# Editing a nanobody against a bacterial nucleotidyltransferase domain-containing protein

The target, a bacterial nucleotidyltransferase domain-containing protein: MKIHGATKTELNKILKRVIDAYQPEKIILFGSYAYGKPDSDSDLDLLIIKKTSDRFIDRWINIRQIVSDPKRSIPFDPIVLTPEEIEERLAMGDQFVEEIIKKGEVLYAA

The starting nanobody, numbered sequentially along its chain: EVQLVESGGGLVQAGESLRLSCAASGSTSGIYMMGWYRQPPGKQREGVAAIFRFGFLSYAESVKGRFAISKANAKNTVYLQMNSLRPEDTAVYYCKVVKGDDNYWGQGTQVTVSS

In silico complex, binder last:
Amino acid sequence: MKIHGATKTELNKILKRVIDAYQPEKIILFGSYAYGKPDSDSDLDLLIIKKTSDRFIDRWINIRQIVSDPKRSIPFDPIVLTPEEIEERLAMGDQFVEEIIKKGEVLYAA
Amino acid sequence: EVQLVESGGGLVQAGESLRLSCAASGSTSGIYMMGWYRQPPGKQREGVAAIFRFGFLSYAESVKGRFAISKANAKNTVYLQMNSLRPEDTAVYYCKVVKGDDNYWGQGTQVTVSS
């Protein structure tokens, strides 16, 4: 994990809110903070795995509302996939999902 | 400071097609979502279609199978192909872009579908 100081504080706030309000199955850190070279403009890239029948846009809106914080300076854009969607993409050879599963850091598992 | 320019609206007959476009310019890195909303006469604005980072898509149920959203990344332009148009698709169509916590809206383009 390449997360320090104020960024780690913000990540912990996001994690607590998501876990408490959304109760996902798993949260995985990916991108520059997990296996890249983060800078001041880097996103906190989280994959949230949640069993749900909600549409992608409704999950996306819901998480952004749950973690809404006018004081947060770190860019945050959630990706919320179901376990079935993860398996479908892996079966199709989706390199984006494969990279997250292979190289990402599990921050929470139910 | 994203500027949006919509085009492609107009008057068509039921069953015909239109293609809307929305070009984003200015500070366009970090765009999380580009999409289309519409406001029918006398009704509230409603979501139509969206494309997200990494290619994820979402559609309203009323347009699934008839409308298709796509993006030309090199041009920062999103398109809405609208097929099999119905009079109830008549609305002002708005482009929306989400960058970080900021929302940007186009001025809207009128689509009118006559029977």

None of these binders has been made or tested, and all structures and binding effects are computed predictions.

Round 1. If we make D101L in the binder's CDR3, do we lose affinity? Prediction: yes, it falls sharply. D101 forms a salt bridge with target R72, which leucine cannot do, and the variant has no reliable modelled pose. The lost charge is a likely cause. The starting design remains the running best.

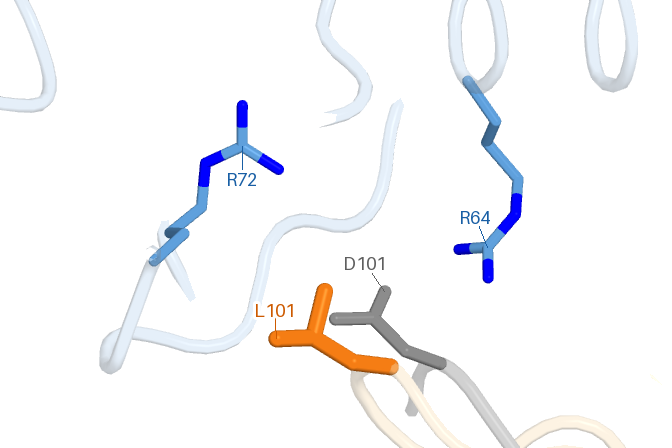
D101L beside target R64 and R72, with the old side chain gray, the new one orange and target residues blue. These views use one predicted model apiece and draw its polar contacts as dashes; only those that persist from model to model count as bonds in the text.

Round 2. Are M33F in CDR1 and F54I in CDR2 deleterious to binding? Prediction: yes, severely, and both are dropped. Binder M33 rests against target W60, and binder F54 against target I79 and F96. The variant cannot be placed with confidence. A rigid ring may crowd the first site, or isoleucine may underfill the second.

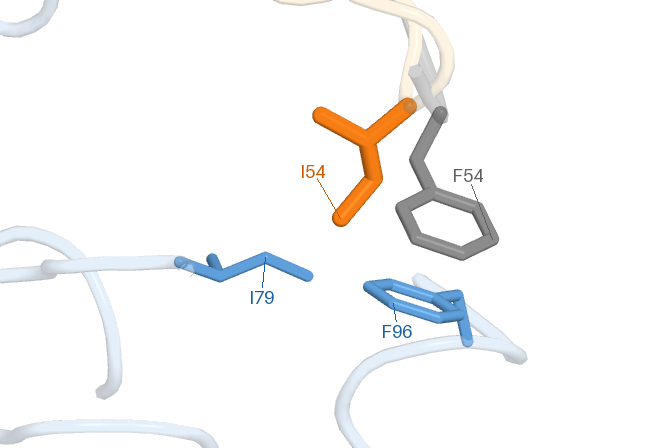
F54I near target I79 and F96, with the variant laid onto the earlier design's pose.

Round 3. Is the interaction likely to be reinforced by Y32R in CDR1 and N103H in CDR3? Prediction: yes, likely reinforced, and this becomes the running best. Binder Y32 touches target F76 and D77 and hydrogen-bonds to the F76 backbone. Arginine keeps that bond and the D77 contact and adds a salt bridge to target D43, despite lying near the positive target R64. Binder R53 also gains contact with D77, including a backbone hydrogen bond. Binder position 103 has no lasting contact either way, so R32 is the likelier contributor, though it is not tried alone.

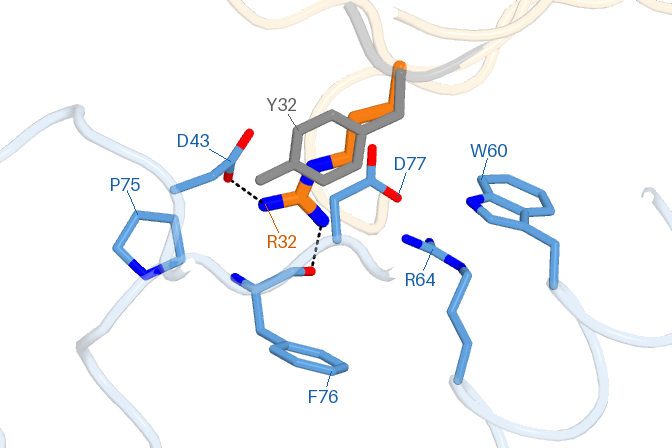
Y32R among target D43, W60, R64, P75, F76 and D77.

Round 4. If we make S58D in CDR2, does affinity suffer? Prediction: no, it rises, and D58 joins the running best. The serine touches only target I57, hydrogen-bonding to its backbone. Aspartate lies against target R55, F56 and I57, bonds to the F56 backbone instead and forms a salt bridge with R55. That charge pairing probably explains the gain.

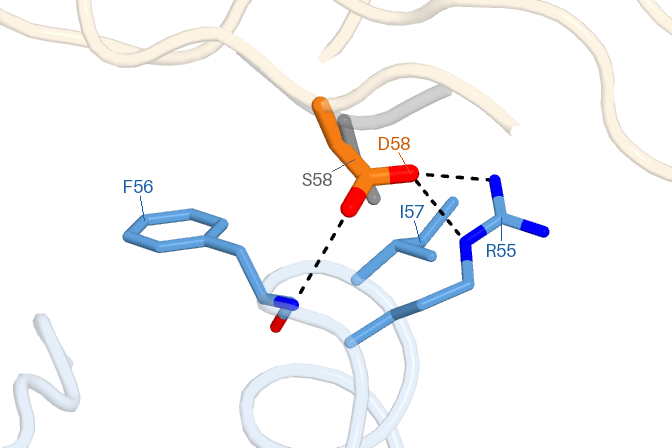
S58D beside target R55, F56 and I57.

Round 5. Is F52M in CDR2 deleterious to binding? Prediction: yes, so F52 stays. Both side chains meet target F56, I57 and W60. Nearby, binder R32 shifts its packing from target D77 to W60 and R64, and binder M33 reaches target I57. A flexible methionine may fit this aromatic patch less snugly than a flat ring.

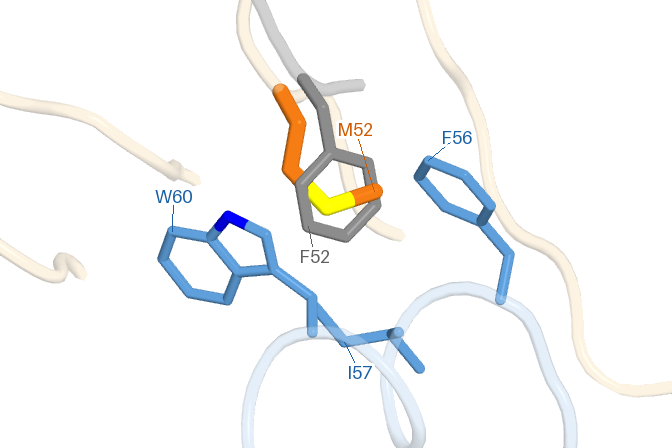
F52M against target F56, I57 and W60.

Round 6. Is the interaction likely to be strengthened by F56Y in the binder's CDR2? Prediction: no, likely undermined, and the edit is discarded. Either ring sits among target F56, I79, L81, R89 and F96, so the contacts alone do not explain the loss. The added hydroxyl may be costly to bury in such greasy surroundings.

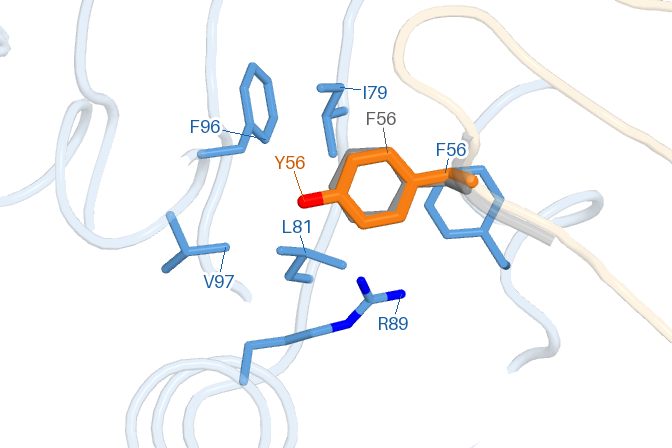
Binder F56Y among target F56, I79, L81, R89, F96 and V97.

Round 7. If we make R53F and D58Y in CDR2, do we lose affinity? Prediction: yes, a great deal, and neither is kept. Binder R53 forms salt bridges with target D43, D45 and D77, and binder D58 with target R55. Neutral rings can replace neither pairing, which may be why no dependable pose emerges.

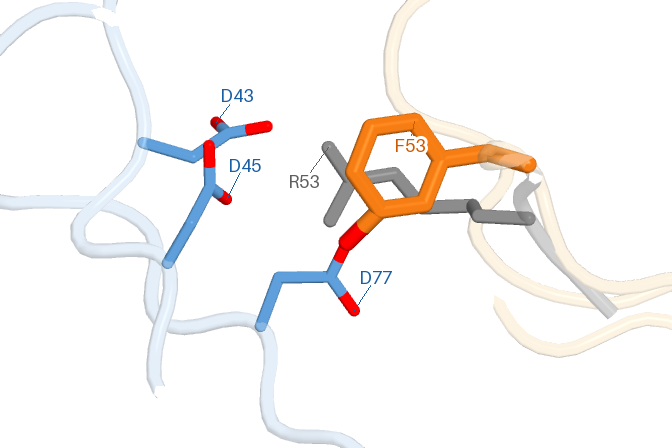
R53F facing target D43, D45 and D77.

Round 8. Are R32Y in CDR1 and V98L in CDR3 harmful to binding? Prediction: yes, very, and the running best is unchanged. Binder Y32 touches target D43, R64, F76 and D77, but offers D43 a hydrogen bond where arginine makes a salt bridge. Binder R53 also loses its packing against D43. Leucine at binder position 98 meets target W60 just as valine does. Weaker pairing with the acidic patch would agree with round 3, though the bulkier leucine may share the blame.

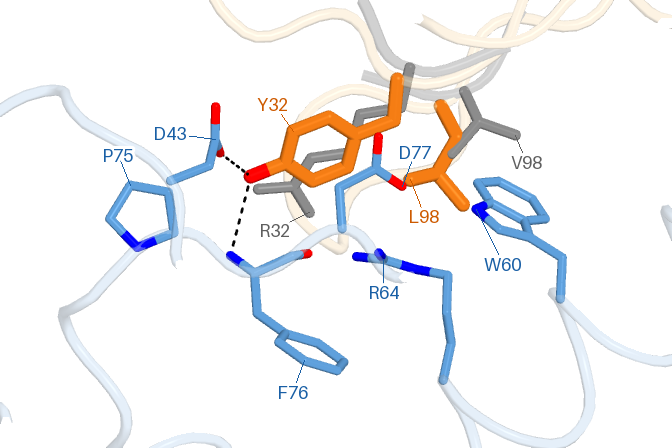
R32Y and V98L near target D43, W60, R64, P75, F76 and D77.

Round 9. Is the interaction likely to be reinforced by R53Y and D58W in CDR2? Prediction: no, likely much weakened, and both are rejected. The complex has no trustworthy pose. As in round 7, the binder gives up its salt bridges to the target's aspartate cluster and R55, and tyrosine's hydroxyl and tryptophan's bulk appear not to compensate.

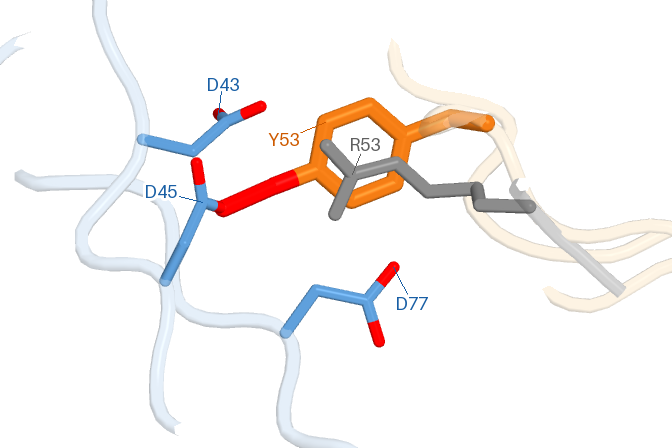
R53Y facing target D43, D45 and D77.

Round 10. If we make L57I in CDR2, does affinity drop? Prediction: no, it stays about the same. Binder L57 only grazes target F56, and isoleucine makes no persistent contact, so little seems to be at stake. The running best keeps leucine.

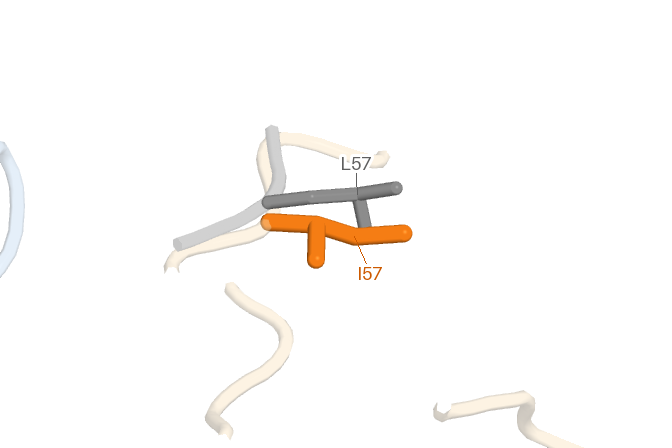
Binder L57I, with no target residue near enough to draw.

Round 11. Are F52Y in CDR2 and D101N in CDR3 deleterious to binding? Prediction: yes, strongly, so neither is carried forward. Binder F52 lies against target F56, I57 and W60, while binder D101 now pairs with target R64. The variant's placement is uncertain. A hydroxyl on the hydrophobic patch could be responsible, as could removing the same charge as in round 1.

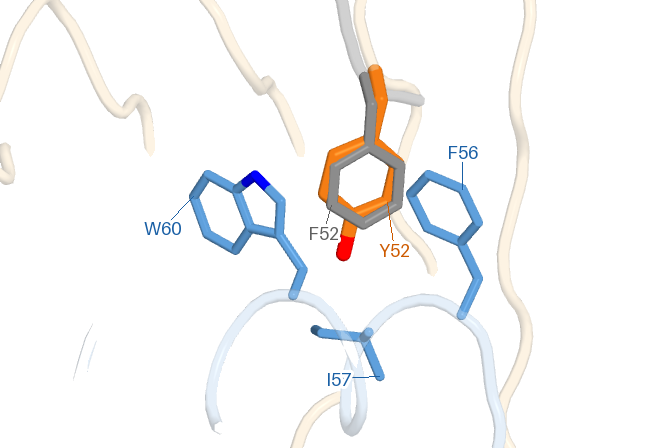
F52Y against target F56, I57 and W60.

Round 12. Is the interaction likely to be helped by F54Y and D58N in CDR2? Prediction: no, likely badly undermined, and both are set aside. Tyrosine keeps binder F54's contacts with target F30, I79 and F96. Asparagine loses the salt bridge to target R55 and contacts only target I57, much as the original serine does. This suggests that binder position 58 needs its charge, although the tyrosine hydroxyl may also cost something.

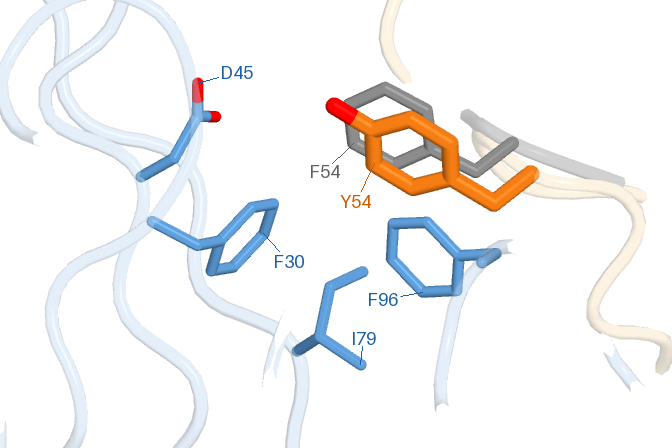
F54Y among target F30, D45, I79 and F96.

Round 13. If we make A50R in CDR2 and G100Y in CDR3, do we lose affinity? Prediction: no, we gain it, and the pair enters the running best. Binder A50 just brushes target I57, whereas arginine settles against it, albeit near the positive target R55. Binder Y100 keeps glycine's backbone hydrogen bond to target R64 and adds contact with target P75. Binder Y59 gains a backbone hydrogen bond to R55, while binder R32 loses its bond to target F76 and binder D58 its packing against target F56. The added contacts plausibly outweigh these losses, but neither edit can be credited alone.

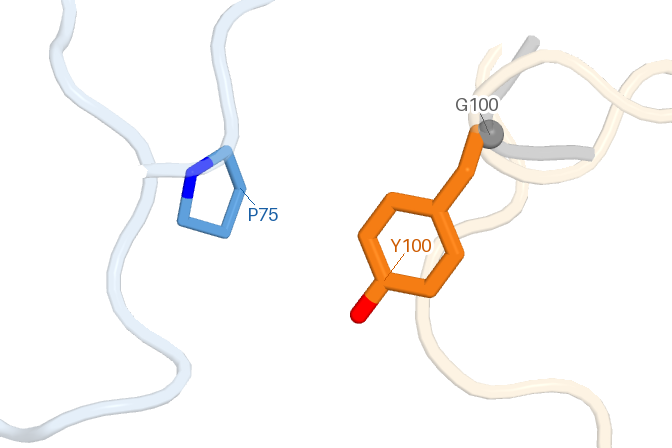
G100Y beside target P75.

Round 14. Are R32Y in CDR1 and F56Y in CDR2 detrimental to binding? Prediction: yes, markedly, and neither is adopted. No convincing pose is found. The binder loses R32's charge beside target D43 and brings a hydroxyl toward target I79, L81 and F96, a change already unfavorable by itself in round 6.

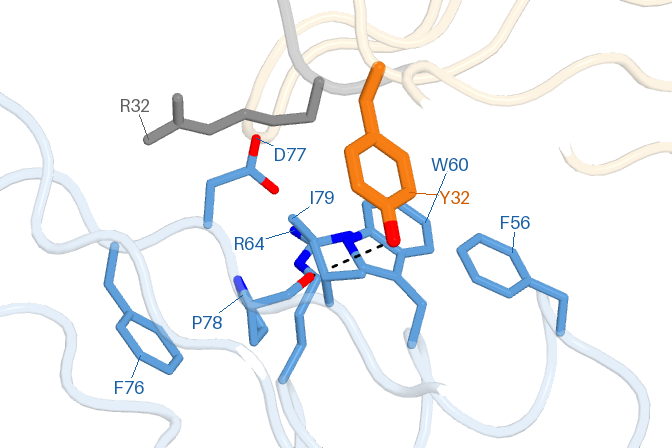
R32Y near target F56, W60, R64, F76, D77, P78 and I79.

Round 15. Is the interaction likely to be reinforced by R32Y and V98L, now that the binder carries R50 and Y100? Prediction: no, again likely much weakened, and the running best stands. Binder R32 pairs with target D43 and binder V98 touches target W60, but this time the variant cannot be positioned reliably. The newer residues apparently do not make up for changing these two.

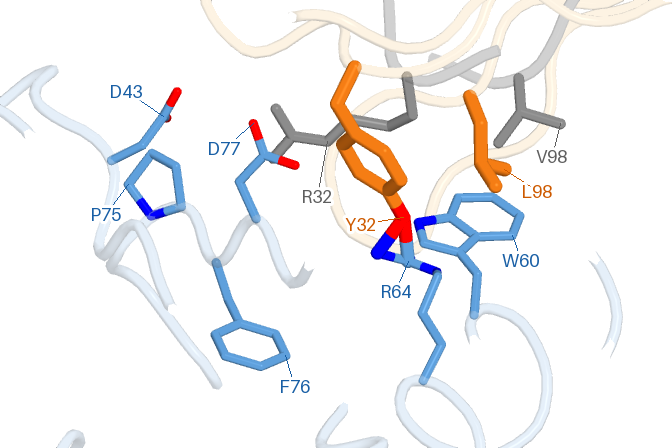
R32Y and V98L near target D43, W60, R64, P75, F76 and D77.

Round 16. If we make Y59L in CDR2, is affinity lost? Prediction: no, it is roughly maintained. Binder Y59's backbone hydrogen bond to target R55 gives way to a glancing contact, while binder R32 picks up target W60. The tyrosine ring seems dispensable, but with no clear gain it stays.

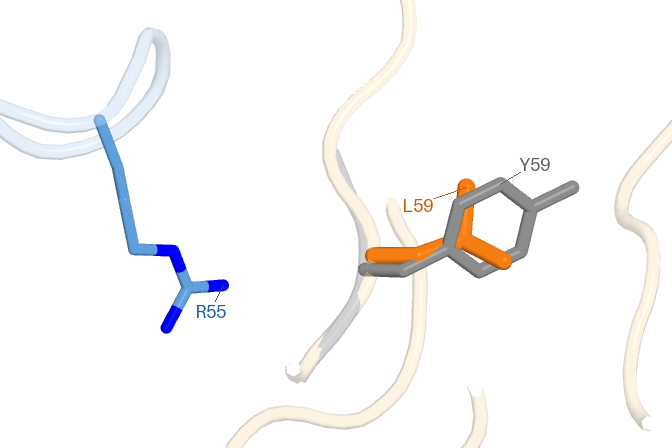
Y59L beside target R55.

Round 17. Are R53S and F54L in CDR2 deleterious to binding? Prediction: yes, highly, and both are dropped. The variant lacks a credible pose. Serine has neither arginine's reach nor its charge for target D43, D45 and D77, and leucine may cover target F30, I79 and F96 less well than phenylalanine.

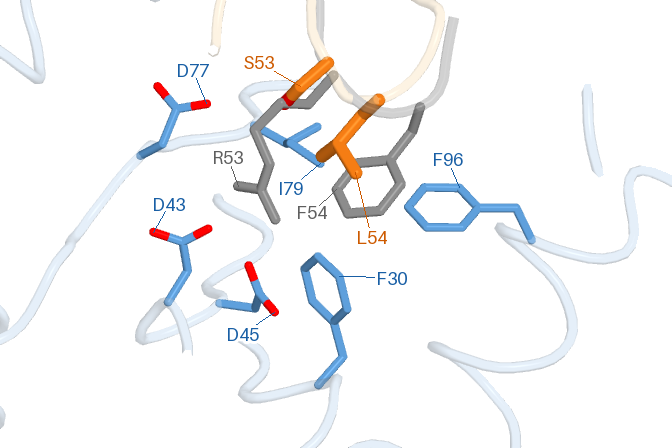
R53S and F54L near target F30, D43, D45, D77, I79 and F96, with the variant laid onto the earlier design's pose.

The overall best comes from round 13 and carries Y32R, A50R, S58D, G100Y and N103H. It is predicted to bind far better than the start, with a confidently modelled interface.

Its sequence: EVQLVESGGGLVQAGESLRLSCAASGSTSGIRMMGWYRQPPGKQREGVARIFRFGFLDYAESVKGRFAISKANAKNTVYLQMNSLRPEDTAVYYCKVVKYDDHYWGQGTQVTVSS

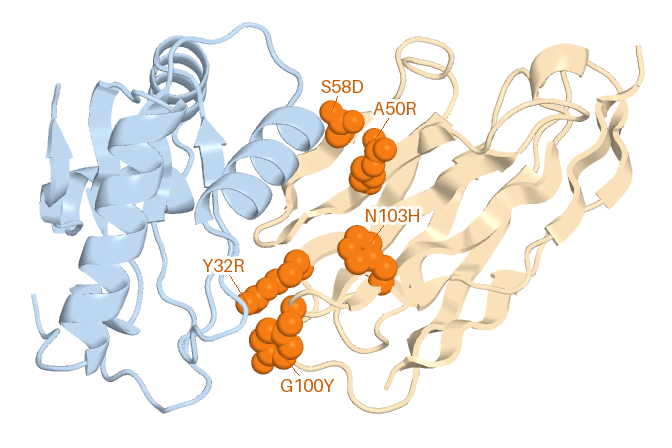
The whole final complex, with the target pale blue, the binder pale orange and side chains that differ from the start as orange spheres.

What does this target want from a binder? The predictions favor matched charges around a hydrophobic core. Arginines at binder positions 32 and 53 suit the target's acidic D43, D45 and D77, while aspartates at binder positions 58 and 101 suit target R55 and R64. In the core, they favor phenylalanines at binder positions 52, 54 and 56, covering target F30, F56, I57, W60, I79, L81 and F96, with binder M33 and V98 against W60. Binder R50 and Y100 are favored as a pair, and binder positions 57 and 59 tolerate the aliphatic swaps tried.

The predictions argue against neutralizing any of those salt bridges or replacing the core phenylalanines, even with tyrosine. That evidence is most direct for binder positions 52, 56, 58 and 101, since the other key positions change only alongside a second edit.